# An antibody Fv against archaeal ribosomal protein uL23

The surface this antibody covered on uL23, an archaeal protein of the large ribosomal subunit, brought together the C-terminal helix and tail, a strand near the N-terminus and the end of another helix. We had no binding measurements, and every structure and effect described here came from a predictive model.

Target sequence: MALIKYPITTEKAIGMIELQNKIVFVVDKSATKPGVKEEVEKTFGVKVAQVNILITPKGQKRAYVKLAKGFSADEVAAKMGVA

Starting heavy and light variable domains: VH: EVQLLESGGGLVQPGGSLRLSCAASGFTFSSNNMGWVRQAPGKGLEWVSSINLFGSITYYADSVKGRFTISRDNSKNTLYLQMNSLRAEDTAVYYCAKASFYGRHSYFSYWGQGTLVTVSS VL: DIQMTQSPSSLSASVGDRVTITCRASQYIRSGLNWYQQKPGKAPKLLIYSASRLQSGVPSRFSGSGSGTDFTLTISSLQPEDFATYYCQQGYTQLSTFGQGTKVEIK

Predicted complex (target, then binder):
Amino acid sequence: MALIKYPITTEKAIGMIELQNKIVFVVDKSATKPGVKEEVEKTFGVKVAQVNILITPKGQKRAYVKLAKGFSADEVAAKMGVA
Amino acid sequence: EVQLLESGGGLVQPGGSLRLSCAASGFTFSSNNMGWVRQAPGKGLEWVSSINLFGSITYYADSVKGRFTISRDNSKNTLYLQMNSLRAEDTAVYYCAKASFYGRHSYFSYWGQGTLVTVSS
Amino acid sequence: DIQMTQSPSSLSASVGDRVTITCRASQYIRSGLNWYQQKPGKAPKLLIYSASRLQSGVPSRFSGSGSGTDFTLTISSLQPEDFATYYCQQGYTQLSTFGQGTKVEIK
Repeated sequence: MALIKYPITTEKAIGMIELQNKIVFVVDKSATKPGVKEEVEKTFGVKVAQVNILITPKGQKRAYVKLAKGFSADEVAAKMGVA
Repeated sequence: EVQLLESGGGLVQPGGSLRLSCAASGFTFSSNNMGWVRQAPGKGLEWVSSINLFGSITYYADSVKGRFTISRDNSKNTLYLQMNSLRAEDTAVYYCAKASFYGRHSYFSYWGQGTLVTVSS
Repeated sequence: DIQMTQSPSSLSASVGDRVTITCRASQYIRSGLNWYQQKPGKAPKLLIYSASRLQSGVPSRFSGSGSGTDFTLTISSLQPEDFATYYCQQGYTQLSTFGQGTKVEIK
């Protein structure tokens, strides 16, 4: 099941990768915190410490995914072609 | 077990268009970055384009930028290369390749057999 | 763009010889250097990734070394099936580049 659509690549989002070990994804409307965690872990071979979800004023659902210690958001970003 | 099969090559006149396809199997296509690499007859390898696993971020060699478009359909396990405004120097065997990572560094772990594109009057 | 320069462009060697091919990057690429083998009429095949890591199924007579800008592919004892063209390629940046290739001929 594809909950994750694509990463957010704004300057602020890239800063989160480097400084907070956190990646921001645009996700499907049906996405839940456990669902996003599972999909990120399976897709990238990592462990996720925390997922926060919000909906933007325009109705876009976003997931803020913090990776567990020992797993690098920067390496995941490289796999996604962001860095 | 990883298999990549290119198709869509052929003879085309300068200024023409072609769309290449690459059917993938034996791995989780939607979890992997992909690329196109070409080789002109008797020449070396030239990277053409890459696309991330989502299809949301793409990169192009300067020689093809603005003329070629890489895309993917993860529901069909298929990679595409739309080639417009073709030139004689685009004549090459085009390889589909699976990109893998060690840390932050990428490499092309598996390659298709290639499809020949000939651009000639 | 990061330019990759291979040396030599071609070489001839006897079965059993130790063969060394070098690749130089125009900029620092840490260990983001890969090596490929291509036989005539065939697709390239990955040999070495991340400068020194051997791909599964590749014979142990192949090895890679180096970091930064200078890299080496070594074939410790050349075999008849090693007649091929070898390419280095940097995967350090998103704008990947290949060396021009080194043709290895068996004497």

Numbering runs sequentially along each chain. Antibody residues are marked heavy or light, and all others belong to the target. Each round was compared with the parent, the best design up to that point.

## Round 1: heavy L53N and light Q94L

Heavy L53, in CDR-H2, rested against F44 and M80, and light Q94, in CDR-L3, against G81. Once both mutations were introduced, the Fv became a much weaker binder in the prediction and was discarded. Light L94 still met G81, but heavy N53 only grazed T43 and M80. A polar amide probably suited this greasy patch poorly, though the light mutation may have contributed.

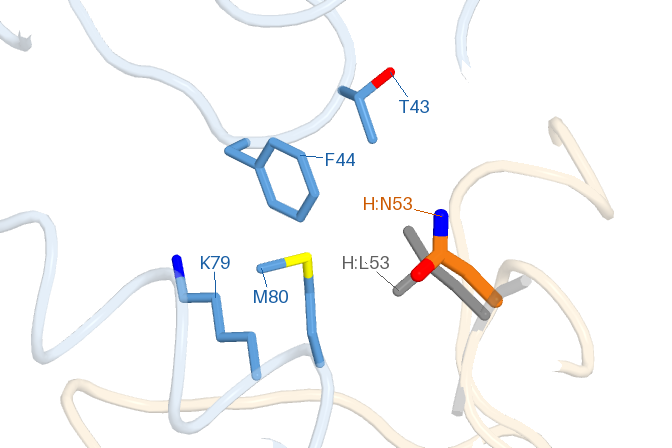
Heavy L53N beside T43, F44 and M80, with the old side chain gray, the new one orange and target residues blue. Only one of the repeated predictions is pictured each time, with dashes for its possible hydrogen bonds; the discussion ignores those that don't recur across predictions.

## Round 2: heavy L53Y and I57R

Heavy L53 covered F44 and M80, while heavy I57 lay on G81 and V82 in the tail. As far as predicted binding went, the pair was severely detrimental, and the parent stayed. The model could not place the variant reliably, so I can only suspect that added bulk and charge disturbed these nonpolar contacts.

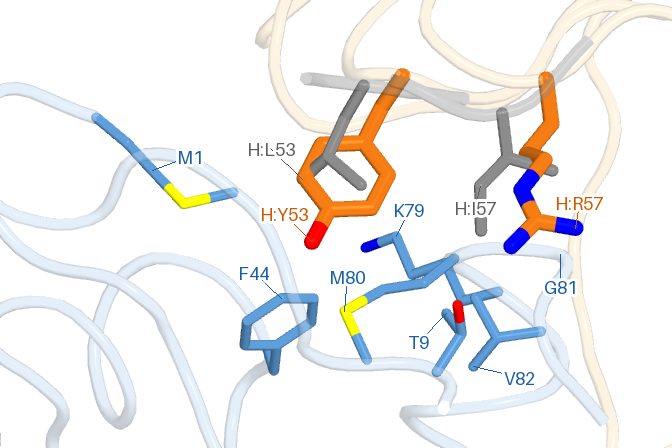
Heavy L53Y and I57R near F44, M80, G81 and V82.

## Round 3: heavy L53K and Y59E

This round replaced heavy L53, over F44 and M80, and heavy Y59, which touched G81 and hydrogen-bonded to its backbone. With these tried, modelled binding dropped steeply, and neither was kept. The docking was uncertain. Lysine would bring charge to a hydrophobic spot, and glutamate would lack tyrosine's ring and hydroxyl.

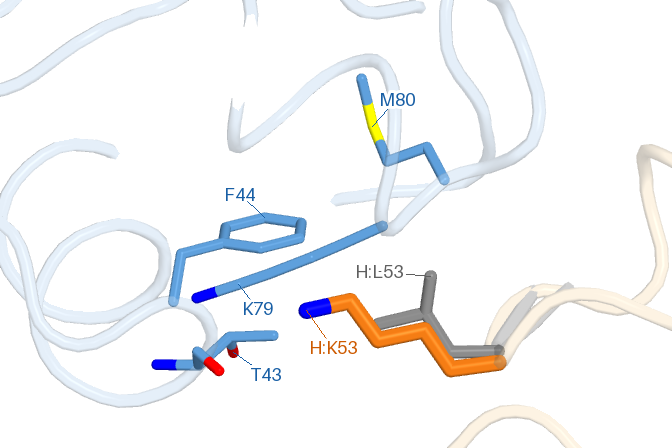
Heavy L53K overlaid on the parent's pose, near F44 and M80.

## Round 4: heavy L53Y and I57N

The leucine on F44 and M80 again became tyrosine, while the isoleucine on G81 and V82 became asparagine. Once these went in, the Fv became a far weaker predicted binder and was set aside. No trustworthy complex emerged. Heavy L53Y was shared with round 2, but without a test on its own it could not take the blame.

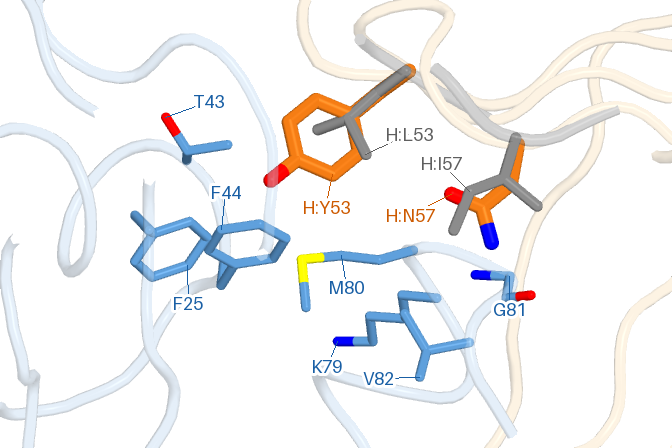
Heavy L53Y and I57N laid onto the parent's pose, by F44, M80, G81 and V82.

## Round 5: heavy N33D and R104Y

Heavy N33, in CDR-H1, hydrogen-bonded to the K79 backbone. Heavy R104, in CDR-H3, made a salt bridge and a backbone hydrogen bond with D74 and leaned on E75 and A78. For computed binding, the pair was strongly detrimental and went no further. The binding mode was unresolved, but aspartate cannot donate a hydrogen bond as asparagine can, and tyrosine offers acidic residues no countercharge.

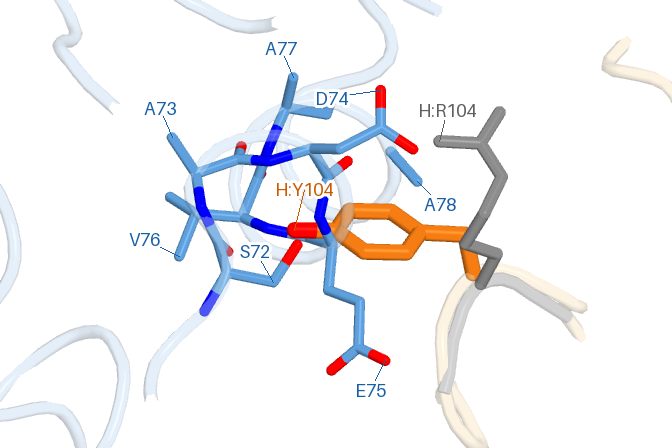
Heavy R104Y superposed on the parent's pose, near D74, E75 and A78.

## Round 6: heavy N52H and F54E

Heavy N52 touched M80 and hydrogen-bonded to its backbone, while heavy F54 nestled among I4, K5, Y6, P7, F44 and M80. When these mutations were tried, predicted binding fell sharply, so the parent stood. The model settled on no dependable arrangement. A carboxylate would plausibly be costly in that largely hydrophobic pocket, and histidine may have fitted poorly too.

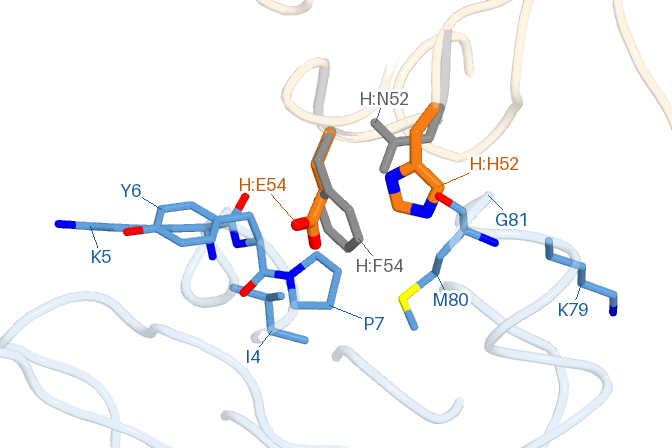
Heavy F54E and N52H set on the parent's pose, with I4 to P7 and M80.

## Round 7: heavy N33D and F101I

Heavy N33 bonded to the K79 backbone, and heavy F101 lay across A78 and K79. With both replaced, the Fv became a much weaker binder in the model and was rejected. Its placement was again doubtful. Losing either the amide donor or the broad aromatic face could have loosened the hold on the helix end.

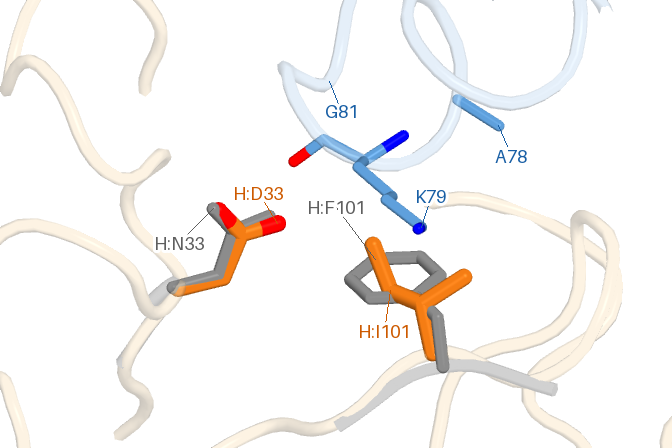
Heavy F101I and N33D mapped onto the parent's pose, beside A78 and K79.

## Round 8: heavy S31P and R104K

Heavy S31 just brushed T43, and heavy R104 was paired with D74 and lay along E75 and A78. As far as modelled binding went, these mutations were beneficial, and the variant became the parent. Heavy P31 still only brushed T43. Heavy K104 touched D74, E75 and A78 but lost the salt bridge and hydrogen bond, so the contacts did not explain the gain. Lysine did preserve a positive charge near the acidic residues.

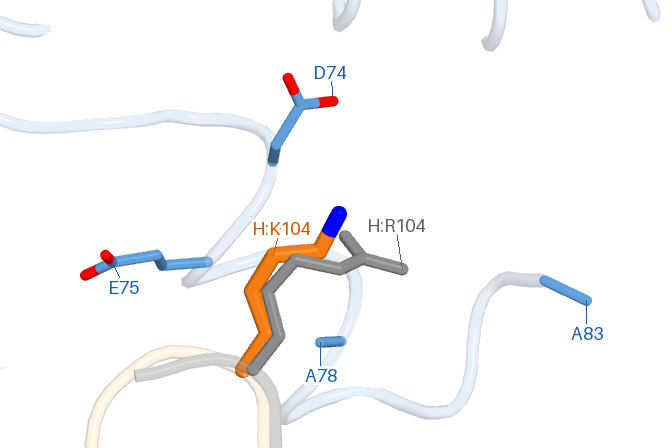
Heavy R104K next to D74, E75 and A78.

## Round 9: heavy S30R and P31N

Heavy S30 and P31 sat at the rim, skimming M1 and T43 respectively. With these mutations tried, predicted binding rose, and both were carried forward. Heavy N31 now settled against T43, while heavy R30 made no lasting contact. The closer fit at T43 may have helped, but the two effects could not be separated.

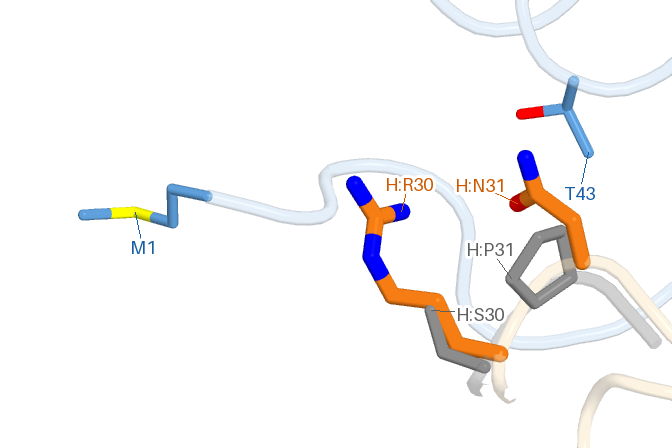
Heavy P31N and S30R with M1 and T43.

## Round 10: heavy N33T and I57S

Heavy N33 supplied the bond to the K79 backbone, and heavy I57 covered G81 and V82. Once these mutations were introduced, the Fv became a weaker predicted binder, and both were dropped. Heavy T33 kept the hydrogen bond, but heavy S57 left V82 and scarcely reached M80 and G81. Lost nonpolar contact with the tail seemed the likelier cause.

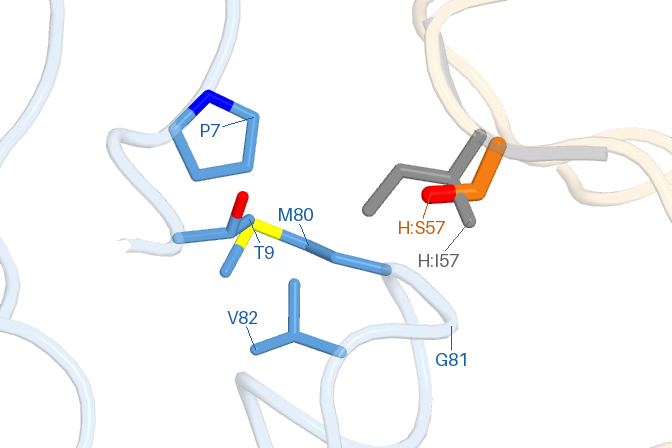
Heavy I57S near M80, G81 and V82.

## Round 11: heavy F54Y and light Q94T

In this parent, heavy F54 reached F25 as well as I4 to P7, F44 and M80, and light Q94 touched G81. For computed binding, the combination was detrimental and was not retained. Heavy Y54 held the same pocket except for F25, and the shorter light T94 lost steady contact with the target. Either loss might have mattered.

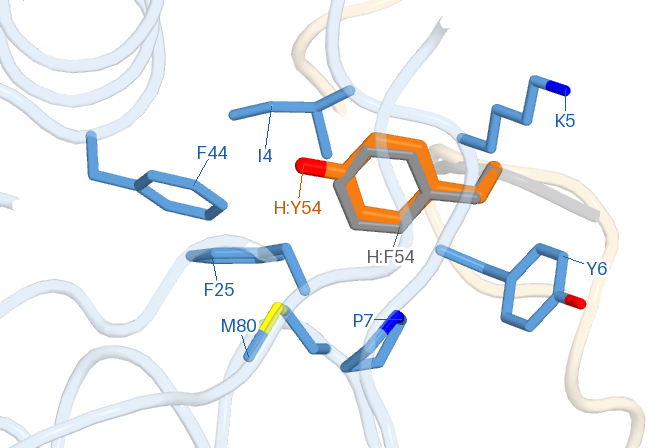
Heavy F54Y among I4 to P7, F25, F44 and M80.

## Round 12: heavy I57Y and F101P

Heavy I57 rested on G81 and V82, and heavy F101 on A78 and K79. When the pair was tried, modelled binding plunged, leaving the parent in place. No convincing complex was found. Proline would remove the aromatic face and might reshape CDR-H3, while tyrosine might fit the tail badly.

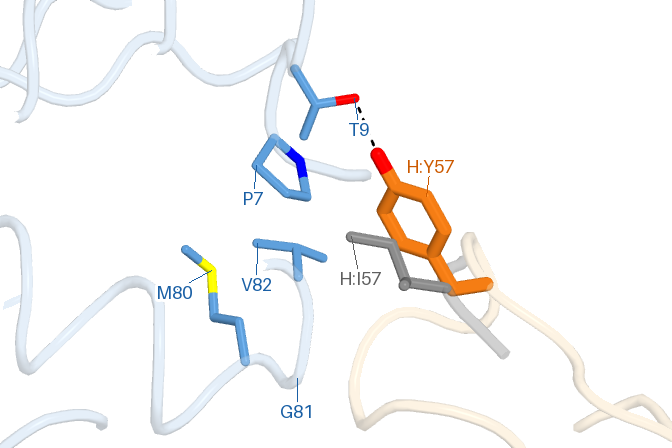
Heavy I57Y alongside M80, G81 and V82.

## Round 13: heavy N31I and S56T

Heavy N31 lay against T43, and heavy S56 against Y6. Once both were mutated, the Fv became a far weaker predicted binder and was discarded. Both new residues kept those partners, but heavy F54 lost F44, and light Q94 gained a hydrogen bond to the A78 backbone. The beta-branched side chains may have shifted the fit, although these small changes hardly explained so large a loss.

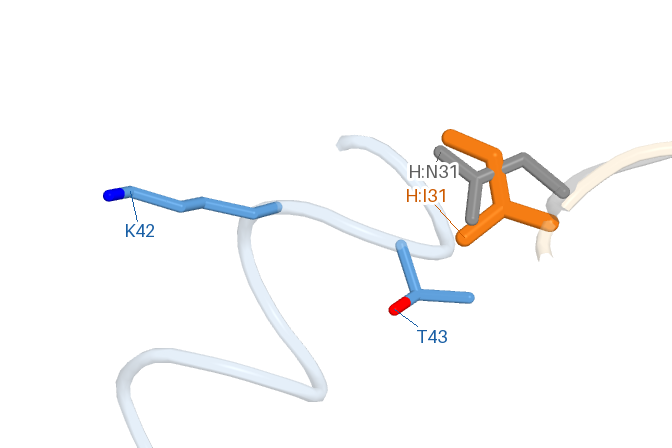
Heavy N31I beside K42 and T43.

## Round 14: heavy F54Y and S106W

Heavy F54 occupied the pocket lined by I4 to P7, F25, F44 and M80, whereas heavy S106, in CDR-H3, had no regular target contact. As far as predicted binding went, the pair was beneficial and gave a new parent. Heavy Y54 again kept all those neighbours but F25, and heavy W106 made no stable contact. The contrast with round 11 implicated the accompanying mutations: tryptophan may have supported CDR-H3, light Q94T may have hurt, or both.

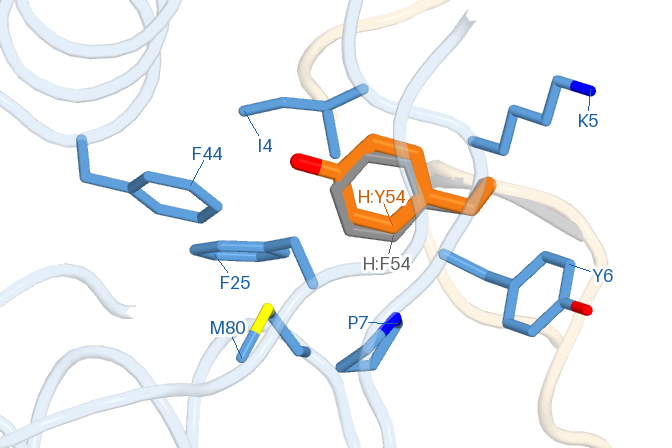
Heavy F54Y with I4 to P7, F25, F44 and M80.

## Round 15: heavy Y54V and K104I

Heavy Y54 filled the pocket between I4 to P7, F44 and M80, and heavy K104 lay on E75 and A78. With these tried, computed binding dropped heavily, and the parent was retained. Heavy V54 only grazed M1, I4, K5 and M80, while heavy I104 touched D74, E75 and A78. Heavy L53 picked up M1, and heavy I57 lost V82. Valine was probably too small for the pocket, and removing the positive charge may have added to the loss.

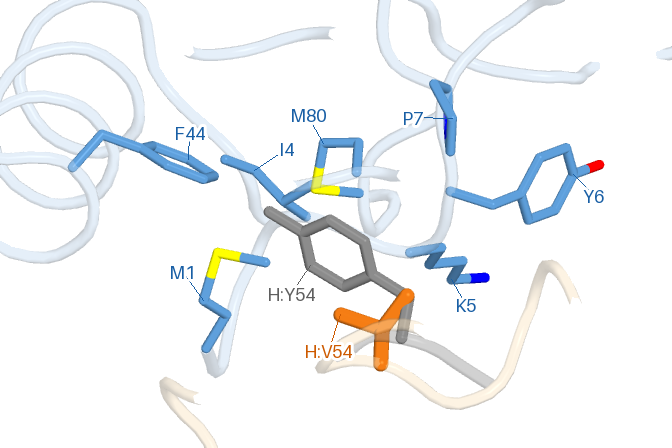
Heavy Y54V amid M1, I4 to P7, F44 and M80.

## What this surface asks of a binder

The best design came from round 14 and carried heavy S30R, S31N, F54Y, R104K and S106W. Its interface was confidently modelled, and its predicted binding was far better than the starting Fv's.

Its sequence: VH: EVQLLESGGGLVQPGGSLRLSCAASGFTFRNNNMGWVRQAPGKGLEWVSSINLYGSITYYADSVKGRFTISRDNSKNTLYLQMNSLRAEDTAVYYCAKASFYGKHWYFSYWGQGTLVTVSS VL: DIQMTQSPSSLSASVGDRVTITCRASQYIRSGLNWYQQKPGKAPKLLIYSASRLQSGVPSRFSGSGSGTDFTLTISSLQPEDFATYYCQQGYTQLSTFGQGTKVEIK

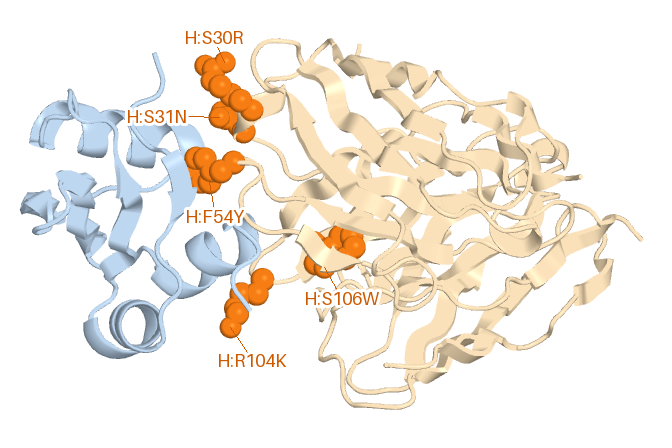
The whole final complex, with the target pale blue, the antibody pale orange and side chains differing from the start as orange spheres.

Mutations always came in pairs, so single-position preferences remain inferences. The predictions favored a hydrophobic CDR-H2 centre: an aromatic ring at heavy 54 between the N-terminal strand, F44 and M80, leucine at heavy 53, and isoleucine at heavy 57 on the tail. Around it, they favored hydrogen bonds from heavy N33, N52 and Y59 to the backbone of K79, M80 and G81, with heavy F101 across the helix end and light Q94 on G81. Heavy 104 did best positively charged, though a salt bridge was not required.

The predictions disfavored variants that put charged or small side chains in the hydrophobic centre, tyrosine at heavy 53 or 57, or aspartate at heavy 33. Even the rim called for care, since the pairing of heavy N31I with S56T fared badly.